The starting design is a 125-residue nanobody that sits with its CDR2 and CDR3 loops against a bacterial target, the sigma 54 modulation protein / S30EA ribosomal protein. All structures and outcomes here are computed predictions, judged at the interface, and none is measured.

Target sequence: MNIIIKSVDFKAGKNLEAFIKEKVKKLFDQCDNIIRANVILRKGASKKHENRLCEIRLVVPGYDHYVKKSSIGYRRAVSQSVDVLQEILRRNKSRSLAERVASA

Starting nanobody: DVQLVESGGGLVQPGGSLRLSCAASGRTFSTLTMGWFRQAPGKAREFVVAIDWDGDTEDAVSLEGRFTISRDNAKNTVYLQINSLRPEDTAVYYCASLDDDDGVLSERESWYDYWGQGTLVTVSS

Co-folded model of the target and the binder:
């Protein structure tokens, strides 16, 4: 399980890092062929209250899945990003099964 | 809205120790990252040390671990223990807070929303 976390212009504390790894682990549990998850945390240039940005790039053989979310906090932005990626992985699995059935 | 009041500054001799206190009010202290900065005469304000709500810390490497931060959530207070005091530690020491329950630590002033008025530490022979 290869999770790379980068915090731009700040340090993520140990508990924030642990939270991110635990949430992202759900993706690896769901899909066996994930090569790497790249997580980038940024503070947006805007002074809006929802300026905590999370970007997750999920590297899979031959394809990447990318999500960007902003929220009032990084934990929420990470959770939202993982939720979206989980749905993407579920939909791709269902599509692949349906395609095999249709071609038969 | 957070109000921060520093205390414990004063005149100390080189090689001595001093503990500064910063009392916070006006918001849930347990969700704040707290930091200490200092400004020596004629110099820019510089980062000293920070502690997140869960007790993780980051300190300025140039200060060689002589500055230790701790927090007492029951008293809504953060402390700065300064050991092996040197004349160059003479400065106004500021407490600052970042309203962020994520566990963010930062050396940059621009991350901190609320600031105290400062307490003067003078180190002289």

Numbering runs sequentially along each chain, without an antibody scheme. CDR3 lies along a target loop, where binder G103 and L105 form backbone hydrogen bonds with target G13 and K11. Binder V104 and W111 rest on the rings of target F10 and Y74, binder R108 forms a salt bridge with target D9, and binder D102 meets the start of a target helix. From CDR2, D54, D56, T57 and E58 reach target K11, K14 and N15.

In the first trial, D102E is predicted to be detrimental to binding. The binder's aspartate lies against target G73 and Y74 and hydrogen-bonds to the backbone of Y74 and R75, as a helix cap would. Glutamate keeps the charge but yields no reliable pose, suggesting that its extra methylene misplaces the carboxylate.

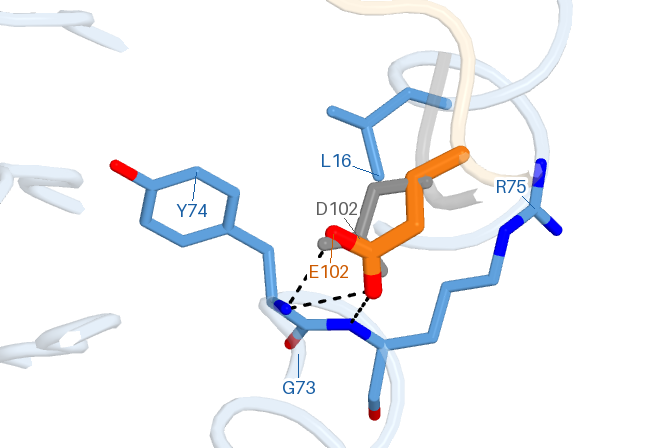
D102E beside target G73, Y74 and R75, with the old side chain gray, the new one orange and target residues blue. Dashes in these pictures mark polar contacts in a single prediction; a bond that most other predictions lack is treated as absent in the text.

For L98R+L105E+R108Y, the predicted call is much weaker binding. Binder L98 only grazes target R52, but L105 lies against target K11 and R108 pairs with target D9. The variant cannot be placed with confidence. Tyrosine cannot keep the salt bridge and glutamate brings charge to a nonpolar contact, though the trial does not separate these costs.

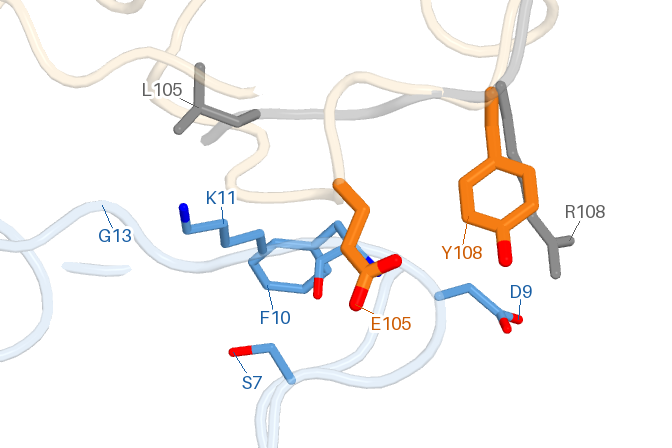
L105E+R108Y laid onto the earlier pose, near target D9, F10 and K11.

Given D102W, modelled binding drops sharply, and the pose becomes uncertain. A bulky indole cannot accept hydrogen bonds from the backbone of target Y74 and R75 as aspartate can. Together with the glutamate result, this suggests that both length and chemistry matter here.

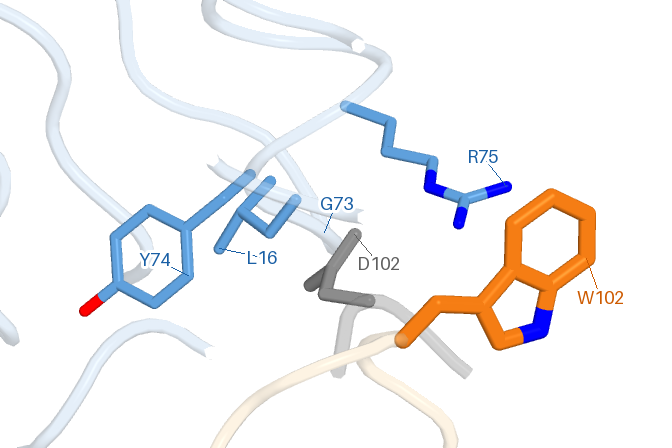
D102W beside target G73, Y74 and R75.

When L105V is introduced, predicted binding holds about steady. Valine keeps both the backbone bond and the packing with target K11, and binder S106 gains a hydrogen bond to the backbone of target D9. A smaller aliphatic residue appears adequate, but the starting design is retained.

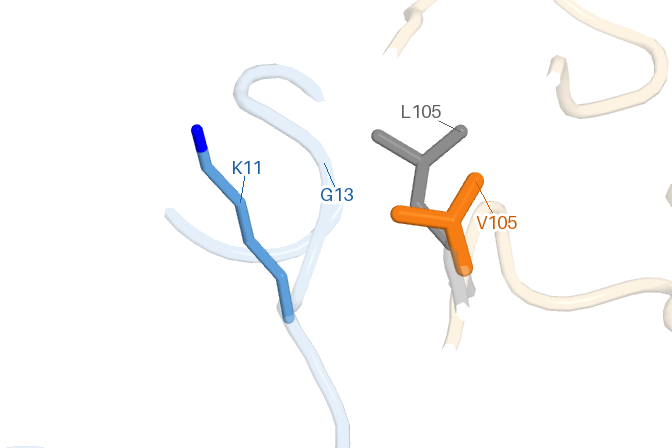
L105V beside target K11 and G13.

The E58L variant is computed to bind more strongly than the starting design. Both side chains lie against target K11, and leucine plausibly suits the hydrocarbon stem of that lysine. Binder D56 also gains a salt bridge to K11, so stem and charged tip each have a partner. E58L is carried forward.

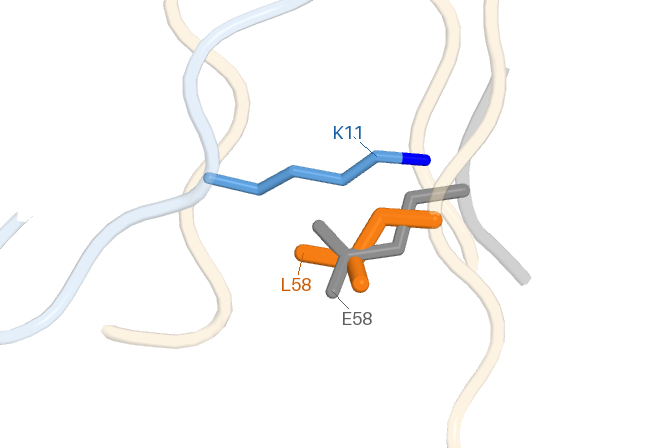
E58L beside target K11.

The model suggests that D56R+L105M leaves affinity far lower than before. Binder D56 pairs with target K11 and hydrogen-bonds to the backbone of target K14, while binder L105 also holds K11. No dependable pose emerges for the variant. Repulsion between arginine and the two lysines is a plausible cause, although methionine may contribute.

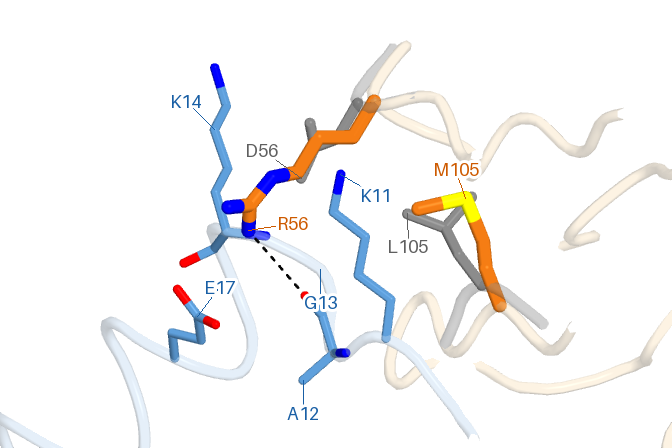
D56R+L105M near target K11, G13 and K14.

Applied to the best design so far, L58P+S106L+S110D is predicted to be strongly detrimental. The binder's serines only brush the target, S106 at D9 and F10 and S110 at K43, whereas L58 covers target K11. The new arrangement is unresolved. Proline may distort the backbone, or leucine may crowd position 106.

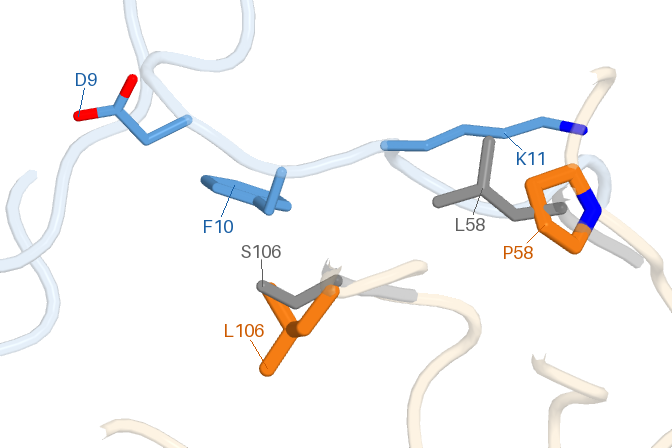
L58P+S106L laid onto the earlier pose, near target D9, F10 and K11.

For D56S+L98F, the prediction is improved binding, and both mutations are kept. Serine gives up the salt bridge to target K11, preserves the hydrogen bond to the K14 backbone and settles against target G13. Binder D54 gains a bond to the backbone of target N15. A small polar residue may let CDR2 fit more closely. Neither leucine nor phenylalanine at binder position 98 makes a lasting contact, but an indirect contribution remains possible.

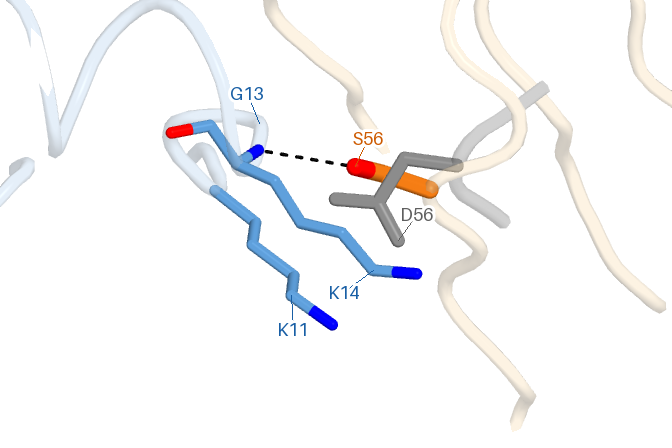
D56S beside target K11, G13 and K14.

With G103Y+L105Q+S106A, expected binding falls steeply. Binder G103 and L105 supply the backbone bonds to target G13 and K11, while S106 is marginal. The variant has no trustworthy placement. A ring in place of glycine could disturb this close approach, as could a polar replacement for leucine.

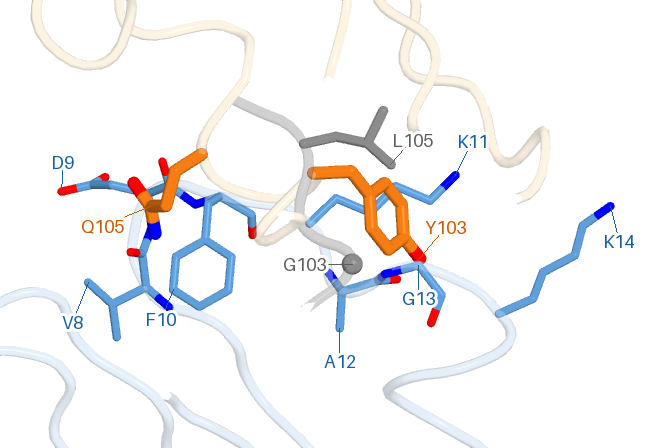
G103Y+L105Q laid onto the earlier pose, along target V8 to K14.

When S56T+L105Y+S106K enters the best design so far, predicted binding declines greatly. All three binder side chains grow: position 56 beside target G13 and K14, 105 beside K11, and 106 near D9 and F10. Crowding along the target loop is a reasonable inference, but there is no firm pose to confirm it.

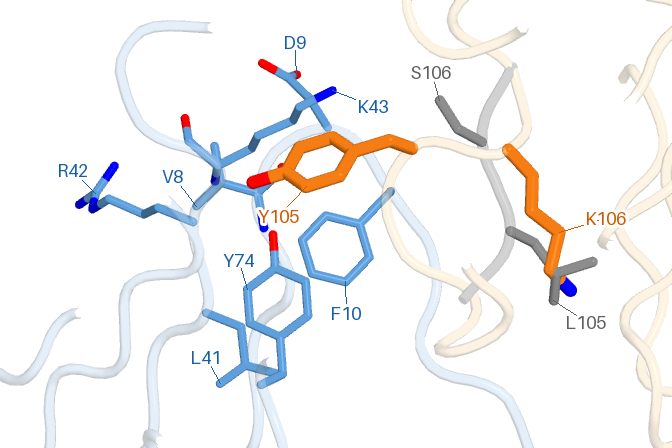
L105Y+S106K laid onto the earlier pose, near target D9, F10, K43 and Y74.

The V104A variant is predicted to bind less strongly than the best design so far. Valine spans target F10 and Y74, whereas alanine reaches only F10. Because this mutation stands alone, it points to the value of filling the nonpolar space beside both rings.

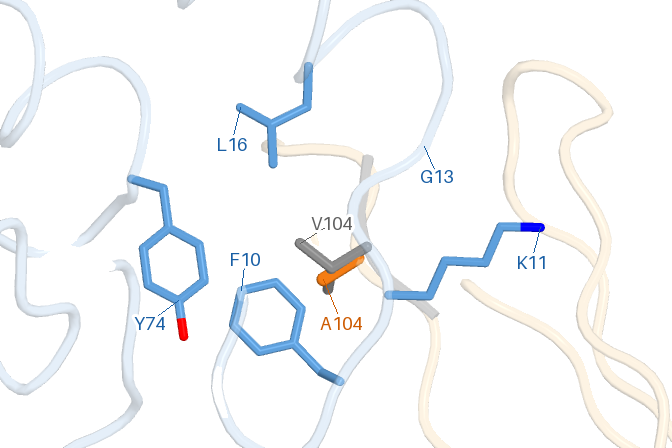
V104A beside target F10, L16 and Y74.

The model puts the affinity of L58Y+G103F far lower. Tyrosine still lies on target K11, and phenylalanine keeps the backbone bond to target G13 while adding contacts with N15 and L16. Binder D102 trades its backbone bond to target R75 for a salt bridge, and the backbone of binder D101 bonds to R75 instead. These contacts do not explain the loss, though strain from replacing glycine might.

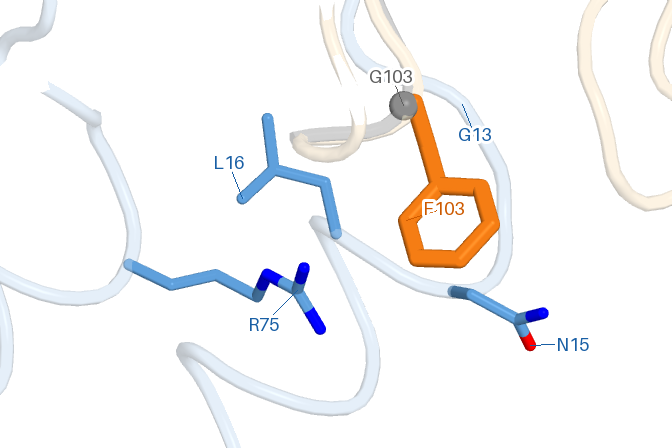
G103F beside target G13, N15, L16 and R75.

D52I is predicted to be beneficial for binding and is carried forward. Binder position 52 only skims target G13 before and after, but nearby binder D54 gains a hydrogen bond to the backbone of target K14. The benefit may be indirect, through shaping CDR2 or removing a charge that is costly to shield from water.

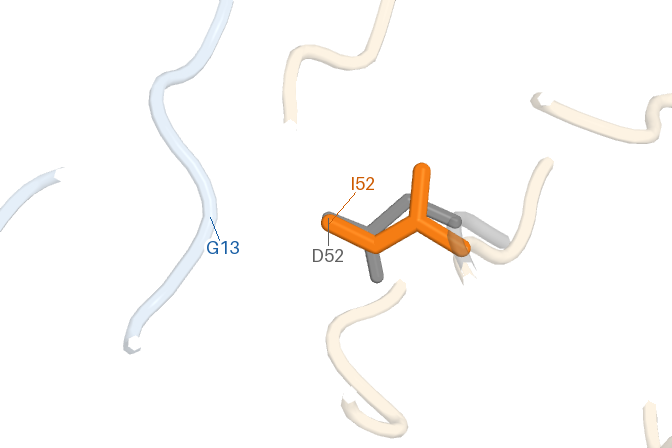
D52I beside target G13.

For T57V+L105A+S110D, the computed call is stronger binding, and all three mutations are kept. Binder position 57 loses its backbone bond to target K11. Alanine at 105 retains its own backbone bond to K11 but gives up the packing, and binder D110 has no persistent target partner. Binder D54 gains contact with target G13, while binder R108 loses its packing and salt bridge with target D9. The contacts do not readily explain the gain, and no single mutation can take the credit.

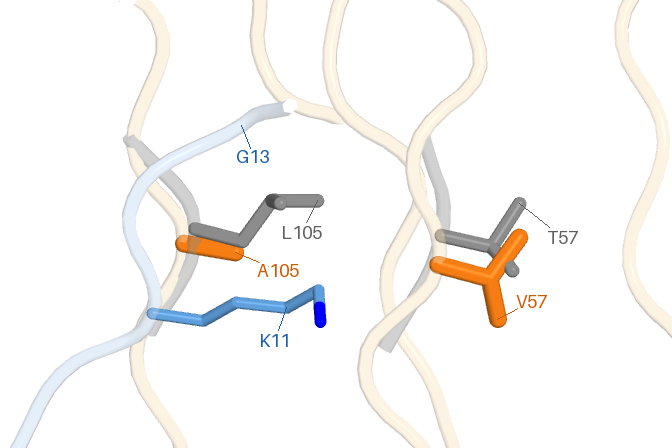
T57V+L105A beside target K11 and G13.

Given S56N+D100N+A105D, modelled binding drops heavily. In the best design so far, binder D100 forms a salt bridge with target R52, which neutral asparagine cannot keep. The other mutations enlarge the residue against target G13 and put a charge where the binder's backbone meets target K11. With the pose uncertain, any of these could be responsible.

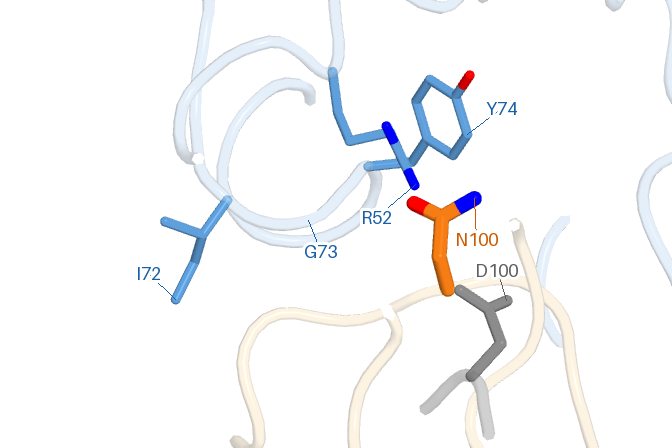
D100N beside target R52, G73 and Y74.

When V104P+A105L is introduced, predicted binding declines severely. Leucine regains its packing on target K11, but proline touches only target F10 and loses Y74. Binder V57 and D101 gain backbone bonds to target K11 and R75, respectively, and binder R108 returns to target D9, while binder D54 leaves target G13. Since earlier designs tolerate L105, proline is the likelier cause, losing the same ring contact as alanine while also constraining the backbone.

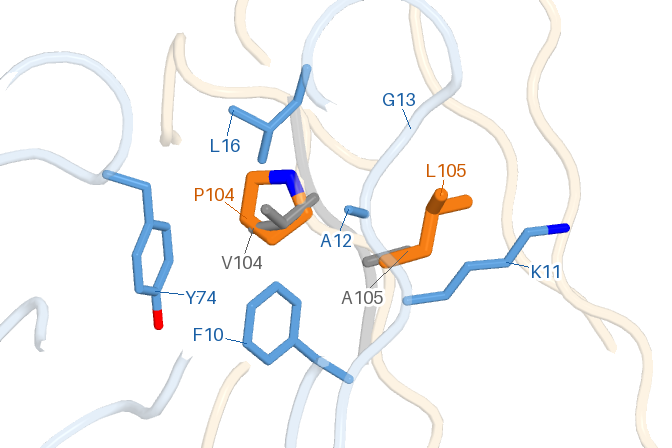
V104P+A105L near target F10, K11 and Y74.

The L58G+D102S variant is expected to bind far less strongly than the best design so far, and it finds no convincing pose. Glycine removes the side chain that covers target K11, and serine removes the carboxylate facing the backbone of target Y74 and R75. Both losses plausibly matter.

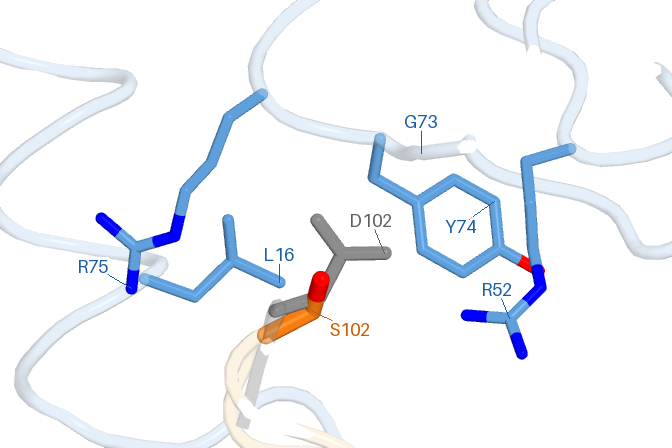
D102S laid onto the earlier pose, near target G73, Y74 and R75.

The best design overall carries D52I+D56S+T57V+E58L+L98F+L105A+S110D. It is predicted to bind far better than the starting design, with a confidently modelled interface.

Final nanobody: DVQLVESGGGLVQPGGSLRLSCAASGRTFSTLTMGWFRQAPGKAREFVVAIIWDGSVLDAVSLEGRFTISRDNAKNTVYLQINSLRPEDTAVYYCASFDDDDGVASEREDWYDYWGQGTLVTVSS

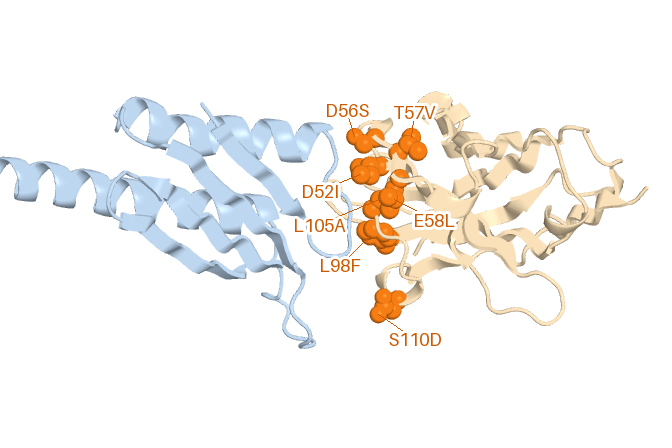
The whole final complex, with the target pale blue, the binder pale orange and side chains that differ from the start as orange spheres.

The predictions favor a binder that follows the backbone of the target loop closely and caps the neighboring helix. In CDR3, this means aspartate at 102 for the backbone of target Y74 and R75, glycine at 103 against target G13, and valine at 104 across target F10 and Y74. Binder position 105 keeps its backbone bond to target K11 with alanine, valine or leucine. Around this core, binder D100 pairs with target R52 and binder W111 rests on target F10 and K43, while the salt bridge to target D9 appears dispensable.

In CDR2, the predictions favor nonpolar isoleucine at 52 and leucine at 58, the latter against target K11. The best design also uses a small hydrogen-bonding serine at 56 and aspartate at 54 along target G13 to N15, with binder W53 against N15. The predictions argue against lengthening or replacing binder D102 and shrinking V104. On the less direct evidence of combined mutations, they also disfavor aromatic residues at binder position 103, proline at 58 or 104, arginine at 56, and polar, charged or bulky residues at 105.